The starting design is a nanobody, a single antibody domain of 118 residues, modelled against an MmcQ/YjbR family DNA-binding protein from Lactobacillus. Residues in both chains are numbered sequentially along the sequences shown here.

Target sequence: MKREELINYLKDAYDVEPEYMWAKYPNFCVFRYGHGRKWFTILMDAPNKTLGIGDSGTTDVIDVRLAPTQIDDLLASKTPGFLPAYHMNKSNWISVVIEQVTKEQLIKLIAASWENTQK

Starting nanobody sequence: QVQLVQSGGGLVQAGGSLRLSCAASVRISELFIIGWYRQAPGKQRELVADIFLEDSPNYADSGKGRFTISRDNAKNTVYLQMNRLKPEDTAVYYCHALLGDGGDEEAWGQGTQVTVSS

This is the structural model for those sequences.
Amino acid sequence: MKREELINYLKDAYDVEPEYMWAKYPNFCVFRYGHGRKWFTILMDAPNKTLGIGDSGTTDVIDVRLAPTQIDDLLASKTPGFLPAYHMNKSNWISVVIEQVTKEQLIKLIAASWENTQK
Amino acid sequence: QVQLVQSGGGLVQAGGSLRLSCAASVRISELFIIGWYRQAPGKQRELVADIFLEDSPNYADSGKGRFTISRDNAKNTVYLQMNRLKPEDTAVYYCHALLGDGGDEEAWGQGTQVTVSS
């Protein structure tokens, strides 16, 4: 999925709005669980150098909350589109390159993050 | 619960320097963001500087070029070095952090007074 398509999906499926909390990072937006403080995903244009996937430019990722064993399995298998979490806690979060996974995979990952956030 | 303990601050003459410290109860690598806000009398609390875990420091215009935020991961401590202080920098300075767990756990330090005399 592309950035705007994903934002529209989240708005429709979860009745949420993107929150842009940092002026210096105008493309960082959070999506909060159940109108509370917790966010269940964050969309960011992460530097490719920081992600370890290039020397310049940015790549759109979402961070999603998964079980630590699922994160370990995805990273160990080197499944395309999964990276160690950018900014979020690496034990409970994983970065997903939104253009390198199927729409069906992305929808399931977001749903899992939503469920894990309510806990 | 994240706890933030501040130190530093005090009275300084214009043009002087101060270093503020903020010690966290968790490793800095577990934070999403940690930084400094200030509140002058009769004004709203405003951002001074912050560090996202994996990015370069971010500075508000009011202190850009004069203030430096840094961290010492071994001591779980973040510093604000304030140089060429002006009377306009007089405020209560607060350390603030979010845990990298989705905004559920945030903390504020107790505040420290910085007074810059002319």
């Amino acid at each position: 999925m592309k950035r705007e398509e994903l934002i529209n999906y989240l708005k429709d499926a979860y009745d949420v709005e993107p929150e842009y909390m940092w002026a210096k990072y105008p493309n960082f937006c959070v999506f909060r669980y159940g109108h509370g403080r917790k966010w269940f995903t964050i969309l960011m244009d992460a530097p490719n150098k920081t992600l370890g996937i290039g020397d310049s430019g940015t790549t759109d990722v979402i961070d999603v909350r998964l079980a630590p064993t699922q994160i370990d399995d995805l990273l160990a298998s080197k499944t395309p589109g999964f990276l160690p979490a950018y900014h979020m806690n690496k034990s409970n979060w994983i970065s997903v390159v939104i253009e390198q996974v199927t729409k069906e995979q992305l929808i399931k990952l977001i749903a899992a993050s939503w469920e894990n956030t309510q806990k | 619960q994240v706890q933030l303990v501040q130190s530093g601050g005090g009275l300084v003459q214009a043009g002087g320097s101060l270093r503020l410290s903020c010690a966290a109860s968790v490793r800095i690598s577990e934070l999403f963001i940690i930084g400094w806000y200030r509140q002058a009398p009769g004004k709203q609390r405003e951002l001074v500087a912050d560090i996202f875990l994996e990015d370069s420091p971010n500075y508000a215009d009011s202190g850009k070029g004069r203030f430096t935020i840094s961290r010492d991961n071994a001591k779980n401590t973040v510093y604000l070095q304030m140089n060429r202080l002006k009377p306009e920098d007089t405020a209560v300075y607060y350390c603030h952090a979010l845990l990298g767990d989705g905004g559920d756990e945030e903390a504020w330090g107790q505040g420290t007074q910085v007074t810059v005399s002319s």

In the model, all three of the nanobody's variable loops (CDRs) meet the target. From CDR1, Phe32 lies against the target's Trp22, Trp39, Ile42, His87 and Met88. From CDR2, Phe52 covers the target's Trp22, Tyr25, Phe28 and His87, while Glu54 forms a salt bridge with the target's Lys90 and Asp55 hydrogen-bonds to its Tyr86 and His87. CDR3 contributes mostly through its backbone: Gly100 pairs with the target's Asn89, Gly102 with its Trp39, and Asp101 and Asp104 bond to its Arg65 and Arg37. The structures and binding effects described here are all computed, and none should be taken as an experimental result.

The first mutant carries two changes, Phe52Leu in CDR2 and Asp101Asn in CDR3. Phe52 has the aromatic contacts just described; Asp101 reaches the target's Arg65 through its backbone. The pair is predicted to stabilize the complex, and this mutant becomes the template. Leu52 keeps Tyr25, Phe28 and His87 but gives up Trp22, and Asn101 keeps its backbone bond to Arg65. Nearby, the nanobody's Asp50 gains a hydrogen bond to the target's Tyr25. This may help, but the contacts do not show which change matters more.

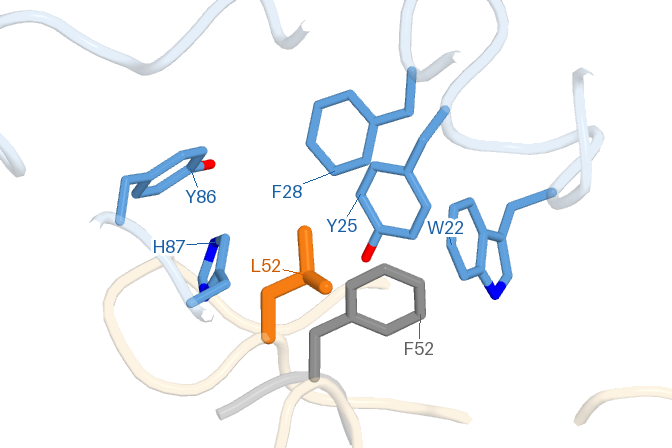
Close-up of Phe52Leu, with the old side chain in gray, the new one in orange, and the target's Trp22, Tyr25, Phe28, Tyr86 and His87 in blue. Each close-up shows one of several predicted models, with close polar atoms joined by dashes; some don't hold up in repeat predictions, and the text doesn't count them.

The next mutant makes the change Glu105Asp, near the end of CDR3, where the glutamate has no lasting contact with the target. The change is predicted to be neutral, and the template stays as it is. Asp105 makes no steady contact either. Both side chains are acidic and differ only in length, so a small effect is unsurprising.

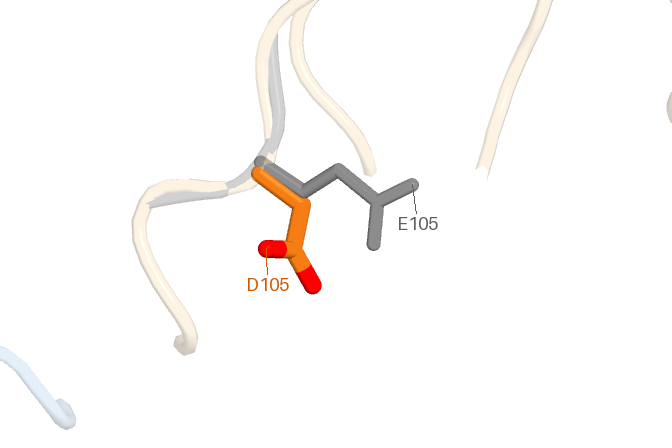
Close-up of Glu105Asp, with no target residue near enough to be drawn.

Leu31Ile in CDR1 and Leu53Gly in CDR2 come together in the following mutant. In the template, both leucines make only slight contact with the target's His87. The combination is predicted to be deleterious, and the template is kept. Ile31 has no steady contact and Gly53 only grazes His87. Around them, the nanobody's Phe32 loses the target's Phe28 and Met44, and Asp50 loses its bond to Tyr25. Removing the side chain at position 53 may loosen this region, though the two changes cannot be separated.

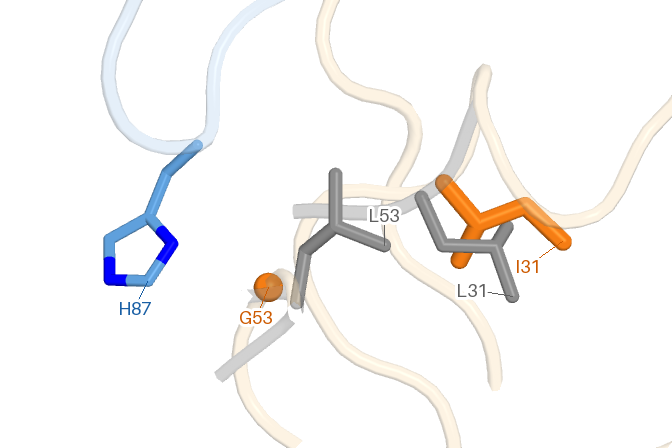
Close-up of Leu53Gly and Leu31Ile beside the target's His87.

Another mutant pairs Phe32Ala in CDR1 with Asn58Tyr in CDR2. Phe32 now sits among the target's Trp22, Phe28, Trp39, Ile42, Met44, His87 and Met88, while Asn58 rests on its Lys24. Together the changes are predicted to destabilize the complex strongly, so the template is unchanged. The model offers no trustworthy placement for this mutant, so its new contacts are unknown. Alanine is far too small to cover the surface that Phe32 covers, which probably contributes, although Asn58Tyr may share the blame.

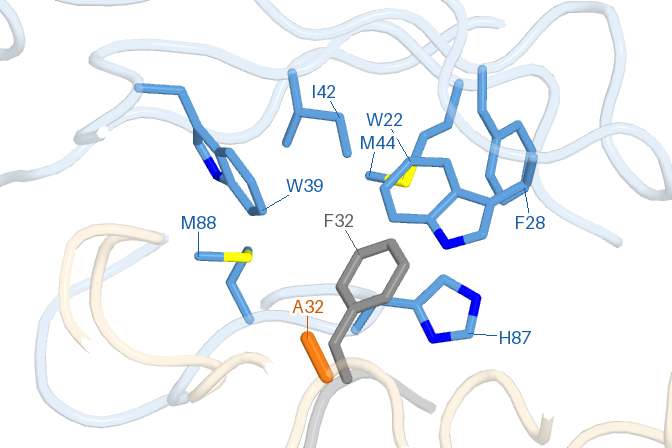
Close-up of Phe32Ala with the target's Trp22, Phe28, Trp39, Ile42, Met44, His87 and Met88.

Two CDR2 changes follow, Asp50Leu and Leu52Phe. Asp50 forms a salt bridge with the target's Lys24 and a hydrogen bond to its Tyr25; Leu52 lies on Tyr25, Phe28 and His87. This mutant, too, is predicted to be highly deleterious, and the template stands. No reliable pose is available to show what replaces the old contacts. Leucine cannot supply the negative charge that faces Lys24, a likely part of the loss, but the return to phenylalanine at position 52 is not tested separately.

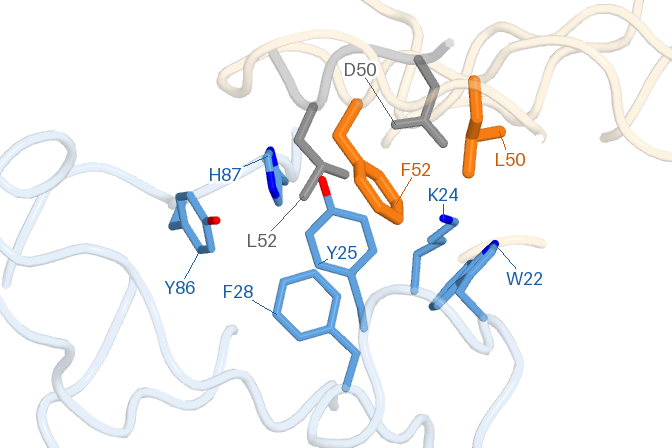
Close-up of Leu52Phe and Asp50Leu near the target's Trp22, Lys24, Tyr25, Phe28, Tyr86 and His87.

Phe32Ile is the sole change in the next mutant, at the CDR1 position surrounded by the target's Trp22, Phe28, Trp39, Ile42, Met44, His87 and Met88. It is predicted to destabilize the complex by a wide margin, and the template remains. The mutant's pose is too uncertain to read contacts from. Isoleucine is greasy but not aromatic, so hydrophobic character alone seems insufficient here.

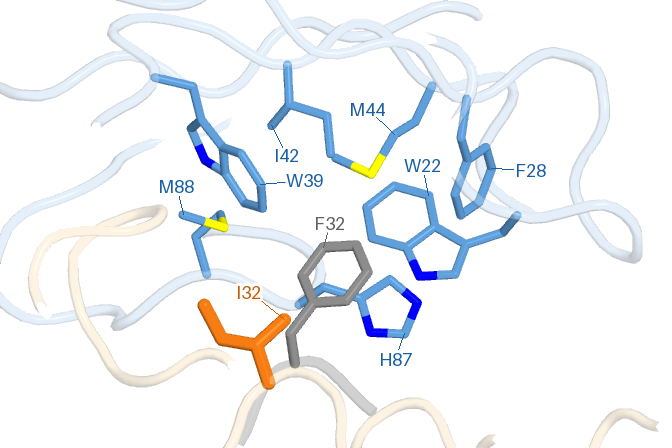
Close-up of Phe32Ile with the target's Trp22, Phe28, Trp39, Ile42, Met44, His87 and Met88.

Asp50Lys, also a single change, replaces the CDR2 acid that pairs with the target's Lys24 and bonds to its Tyr25. The predicted effect is strongly deleterious, and the template does not move. Again the model settles on no dependable arrangement. Lysine would set a positive charge against Lys24, so repulsion where there was attraction is a plausible cause.

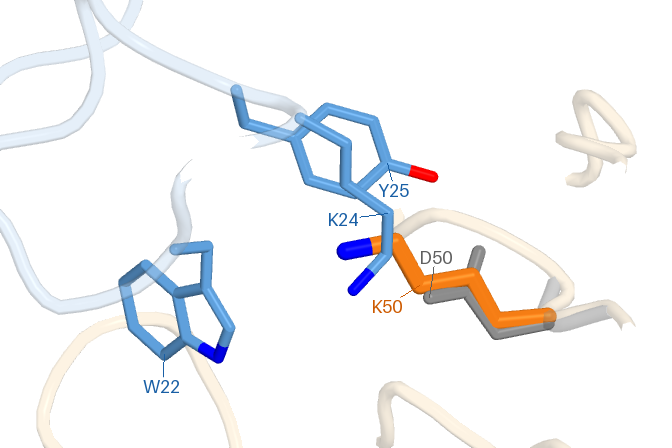
Close-up of Asp50Lys, laid onto the earlier design's pose, with the target's Trp22, Lys24 and Tyr25.

The mutant after that combines Asp50Met with Leu53Phe, both in CDR2. Asp50 has the same charged contact with Lys24 and bond to Tyr25, and Leu53 lightly touches His87. A large destabilization is predicted, and the template is retained. The new side chains cannot be placed with confidence. Methionine, like leucine, lacks the charge to answer Lys24, though the bulkier Phe53 could also contribute.

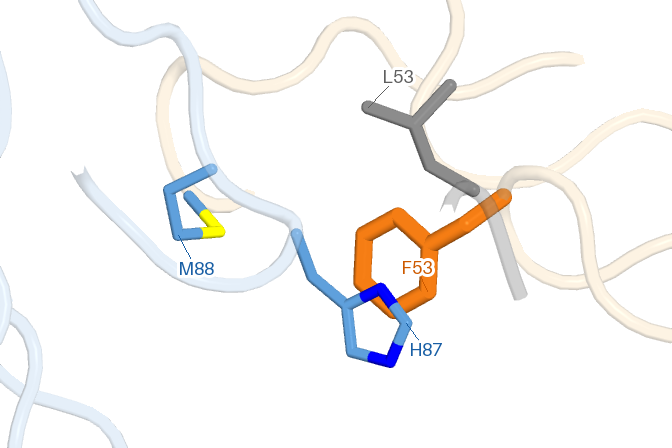
Close-up of Leu53Phe with the target's His87 and Met88.

Phe32Gln and Asp50Trp form the next pair, altering at once the CDR1 aromatic that lies among the target's Trp22, Trp39 and Met88 and the CDR2 acid that faces its Lys24. The double mutant is predicted to be severely deleterious; the template is still the first mutant. Its binding pose is unresolved. Glutamine brings polarity to a largely hydrophobic surface and tryptophan removes a charge, so either change could do harm.

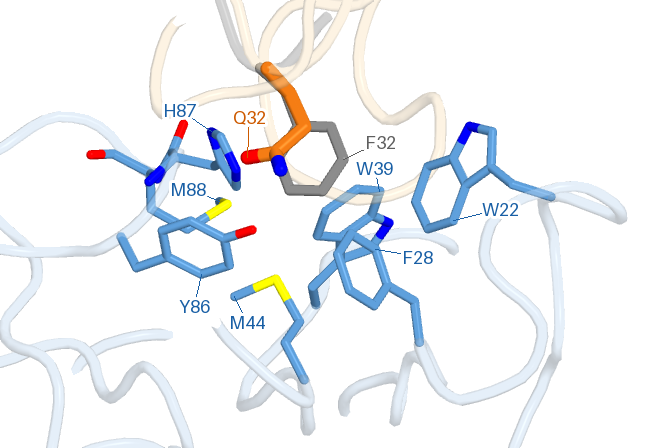
Close-up of Phe32Gln, laid onto the earlier design's pose, with the target's Trp22, Phe28, Trp39, Met44, Tyr86, His87 and Met88.

Ile33Asn in CDR1 and Gly100Asn in CDR3 are introduced together. Ile33 has light contact with the target's Trp22, Lys24 and Tyr25, and Gly100 pairs with its Asn89 through the backbone. The mutant is predicted to stabilize the complex, and it becomes the new template. Asn100 keeps the backbone pairing, and its side chain now hydrogen-bonds to the backbone of His87 and rests on Met88 and Asn89. Asn33 merely brushes Trp22. The side chain gained at position 100 offers a likely reason, but Ile33Asn cannot be ruled out as a contributor.

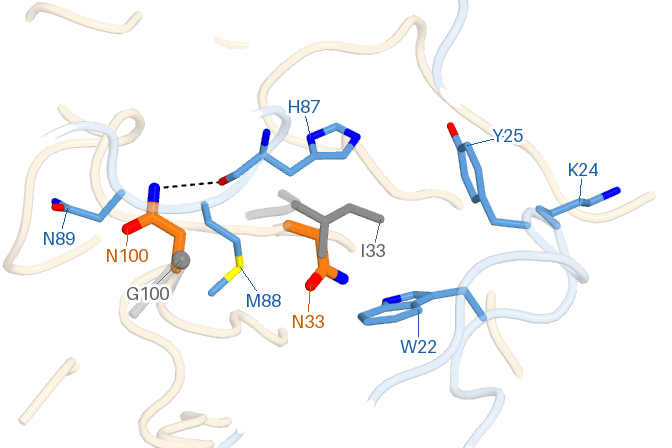
Close-up of Gly100Asn and Ile33Asn near the target's Trp22, Lys24, Tyr25, His87, Met88 and Asn89.

The next mutant contains Glu54Thr in CDR2 and Asn101Ser in CDR3. Glu54 forms the salt bridge with the target's Lys90 and contacts Tyr86 and His87, while Asn101 bonds to Arg65 through its backbone. The pair is predicted to destabilize the complex greatly, leaving the template in place. Thr54 still contacts and hydrogen-bonds to His87 but loses Tyr86 and Lys90. Ser101 keeps the backbone bond to Arg65 and adds one to Trp93. Loss of the charge pairing with Lys90 is the clearest deficit, though the changes are not separated.

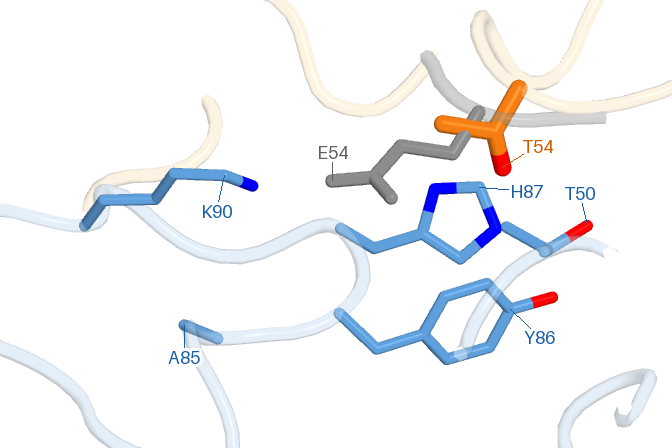
Close-up of Glu54Thr with the target's Thr50, Ala85, Tyr86, His87 and Lys90.

Phe32Arg stands alone in the following mutant. In the current template, Phe32 contacts the target's Trp22, Trp39, Ile42, Met44, His87 and Met88. The change is predicted to be deleterious to a large degree, and the template persists. Arg32 retains contact with Trp39 alone, and the nanobody's Leu52 loses Tyr25 and His87. A charged side chain is probably a poor substitute for an aromatic one on this hydrophobic surface.

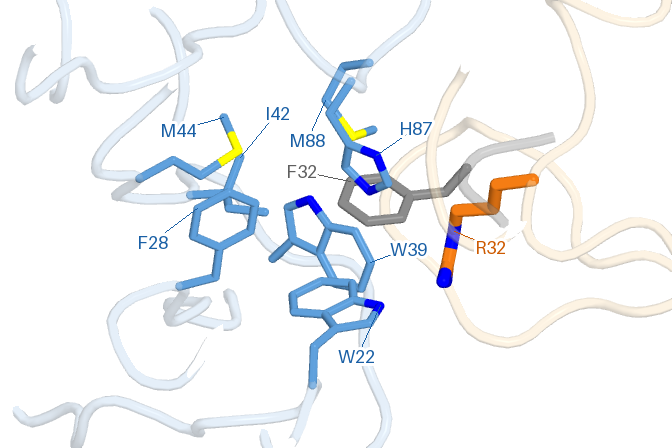
Close-up of Phe32Arg with the target's Trp22, Phe28, Trp39, Ile42, Met44, His87 and Met88.

Ser56Gly alters CDR2 at a residue that only grazes the target's Tyr25. This single change is predicted to be beneficial, and the mutant takes over as the template. Gly56 touches Tyr25 just as lightly, while several neighboring contacts, including Asp55's hydrogen bond to Tyr25, disappear. The contacts therefore do not explain the gain.

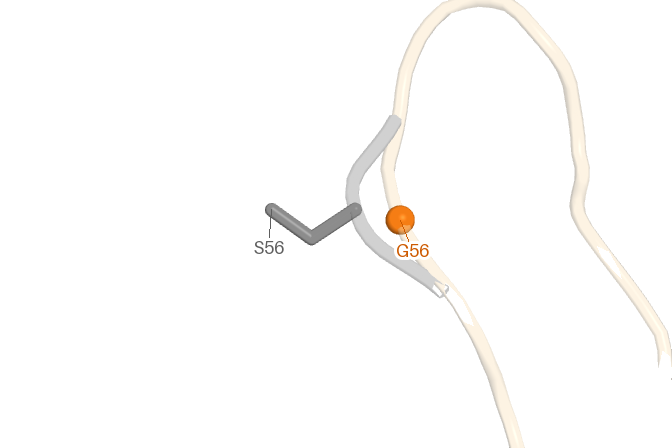
Close-up of Ser56Gly, with no target residue near enough to be drawn.

Asn33Phe in CDR1 and Asn100Gln in CDR3 make up the next mutant. Asn33 barely meets the target's Trp22, whereas Asn100 contacts Met88 and Asn89 and pairs with Asn89's backbone. The combination is predicted to be strongly destabilizing, so the template is not replaced. Yet Phe33 now lies on Trp22, and Gln100 adds contact with His87 and a hydrogen bond to its backbone. Elsewhere, the nanobody's Asp104 loses its bond to the target's Trp39. The larger side chains may disturb their surroundings, but the contacts leave much of the penalty unexplained.

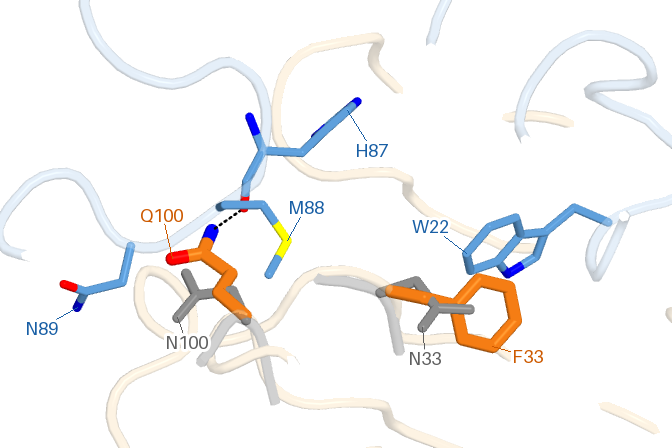
Close-up of Asn100Gln and Asn33Phe with the target's Trp22, His87, Met88 and Asn89.

Glu54Ser tests the CDR2 acid without a partner change. Glu54 holds the target's Lys90 in a salt bridge and also contacts Tyr86 and His87. The mutant is predicted to be deleterious, and the template is unaltered. Ser54 preserves the contacts with Tyr86 and His87 but not the salt bridge, so the missing charge is the probable reason.

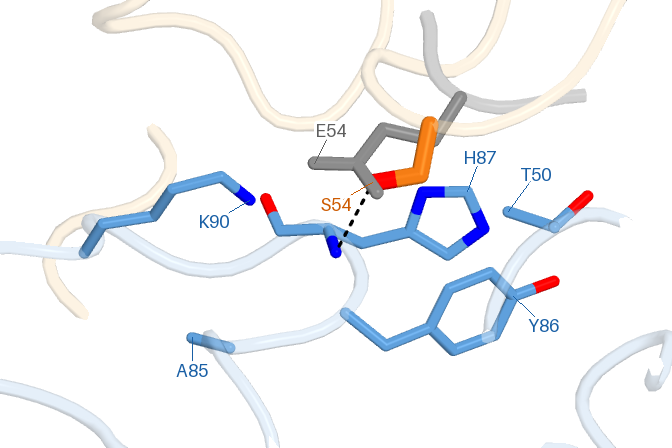
Close-up of Glu54Ser with the target's Thr50, Ala85, Tyr86, His87 and Lys90.

Asp104Thr changes a CDR3 acid that, in the present template, forms salt bridges with the target's Arg32 and Arg37 and a hydrogen bond to its Trp39. The substitution is predicted to destabilize the complex severely, and the template holds. Thr104 still touches Arg37, but both salt bridges and the bond to Trp39 are gone. An uncharged side chain cannot balance the two arginines, which plausibly accounts for the loss.

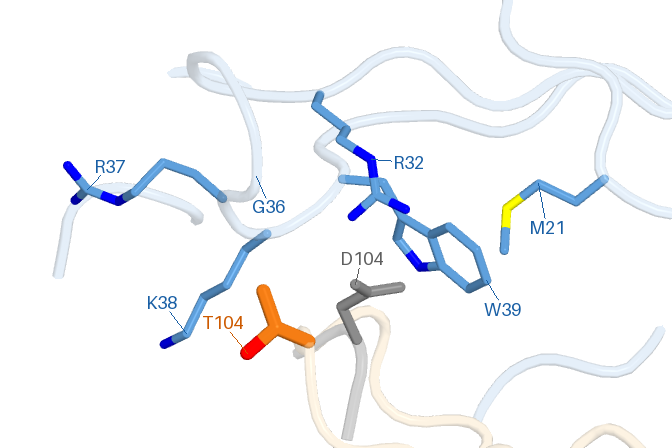
Close-up of Asp104Thr with the target's Met21, Arg32, Gly36, Arg37, Lys38 and Trp39.

The best design overall is therefore the Ser56Gly mutant, which carries Ile33Asn, Phe52Leu, Ser56Gly, Gly100Asn and Asp101Asn relative to the start. It is predicted to bind far better than the starting design, through an interface modelled with confidence.

Final nanobody sequence: QVQLVQSGGGLVQAGGSLRLSCAASVRISELFNIGWYRQAPGKQRELVADILLEDGPNYADSGKGRFTISRDNAKNTVYLQMNRLKPEDTAVYYCHALLNNGGDEEAWGQGTQVTVSS

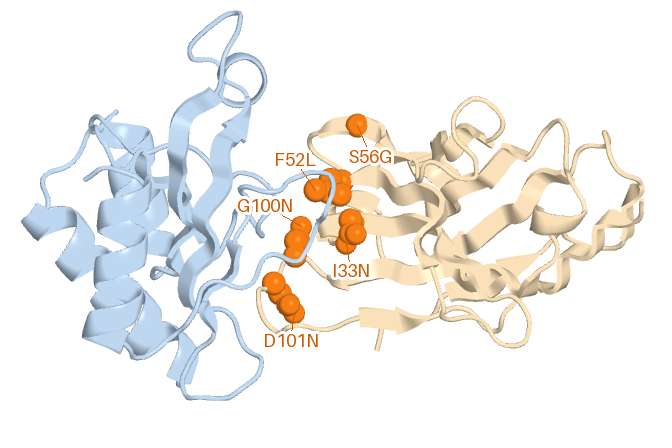
The whole final complex, with the target in pale blue, the nanobody in pale orange, and the side chains that differ from the start shown as orange spheres.

Taken together, the predictions favor a binder that sets one aromatic side chain into the target's hydrophobic surface and surrounds it with acids facing the target's basic residues. Position 32 of the nanobody calls for phenylalanine against the target's Trp22, Trp39, Ile42, His87 and Met88. Isoleucine and arginine each fail there in the models as single changes, and alanine and glutamine fail in pairs.

Acids are favored at three positions. Glu54 suits the target's Lys90, and Asp104 suits its Arg32 and Arg37; the single changes to serine and threonine, respectively, support this. Asp50 is also best left acidic: lysine alone is predicted to be very harmful, and leucine, methionine and tryptophan do no better in combination with other changes. Its pairing with Lys24 is seen in an earlier template, however, and is not a prominent contact in the final model.

Other lessons are less certain. Leucine at position 52 and asparagine at 33, 100 and 101 belong to favorable pairs, so their separate contributions are unknown. Asn100 does add side-chain contact with Met88 and Asn89, while residue 101 meets Arg65 through its backbone. Glycine at position 56 is favored on its own, for reasons the contacts do not reveal. What the predictions most clearly advise against is replacing Phe32, removing the acids at 54 and 104, or placing a positive charge at position 50.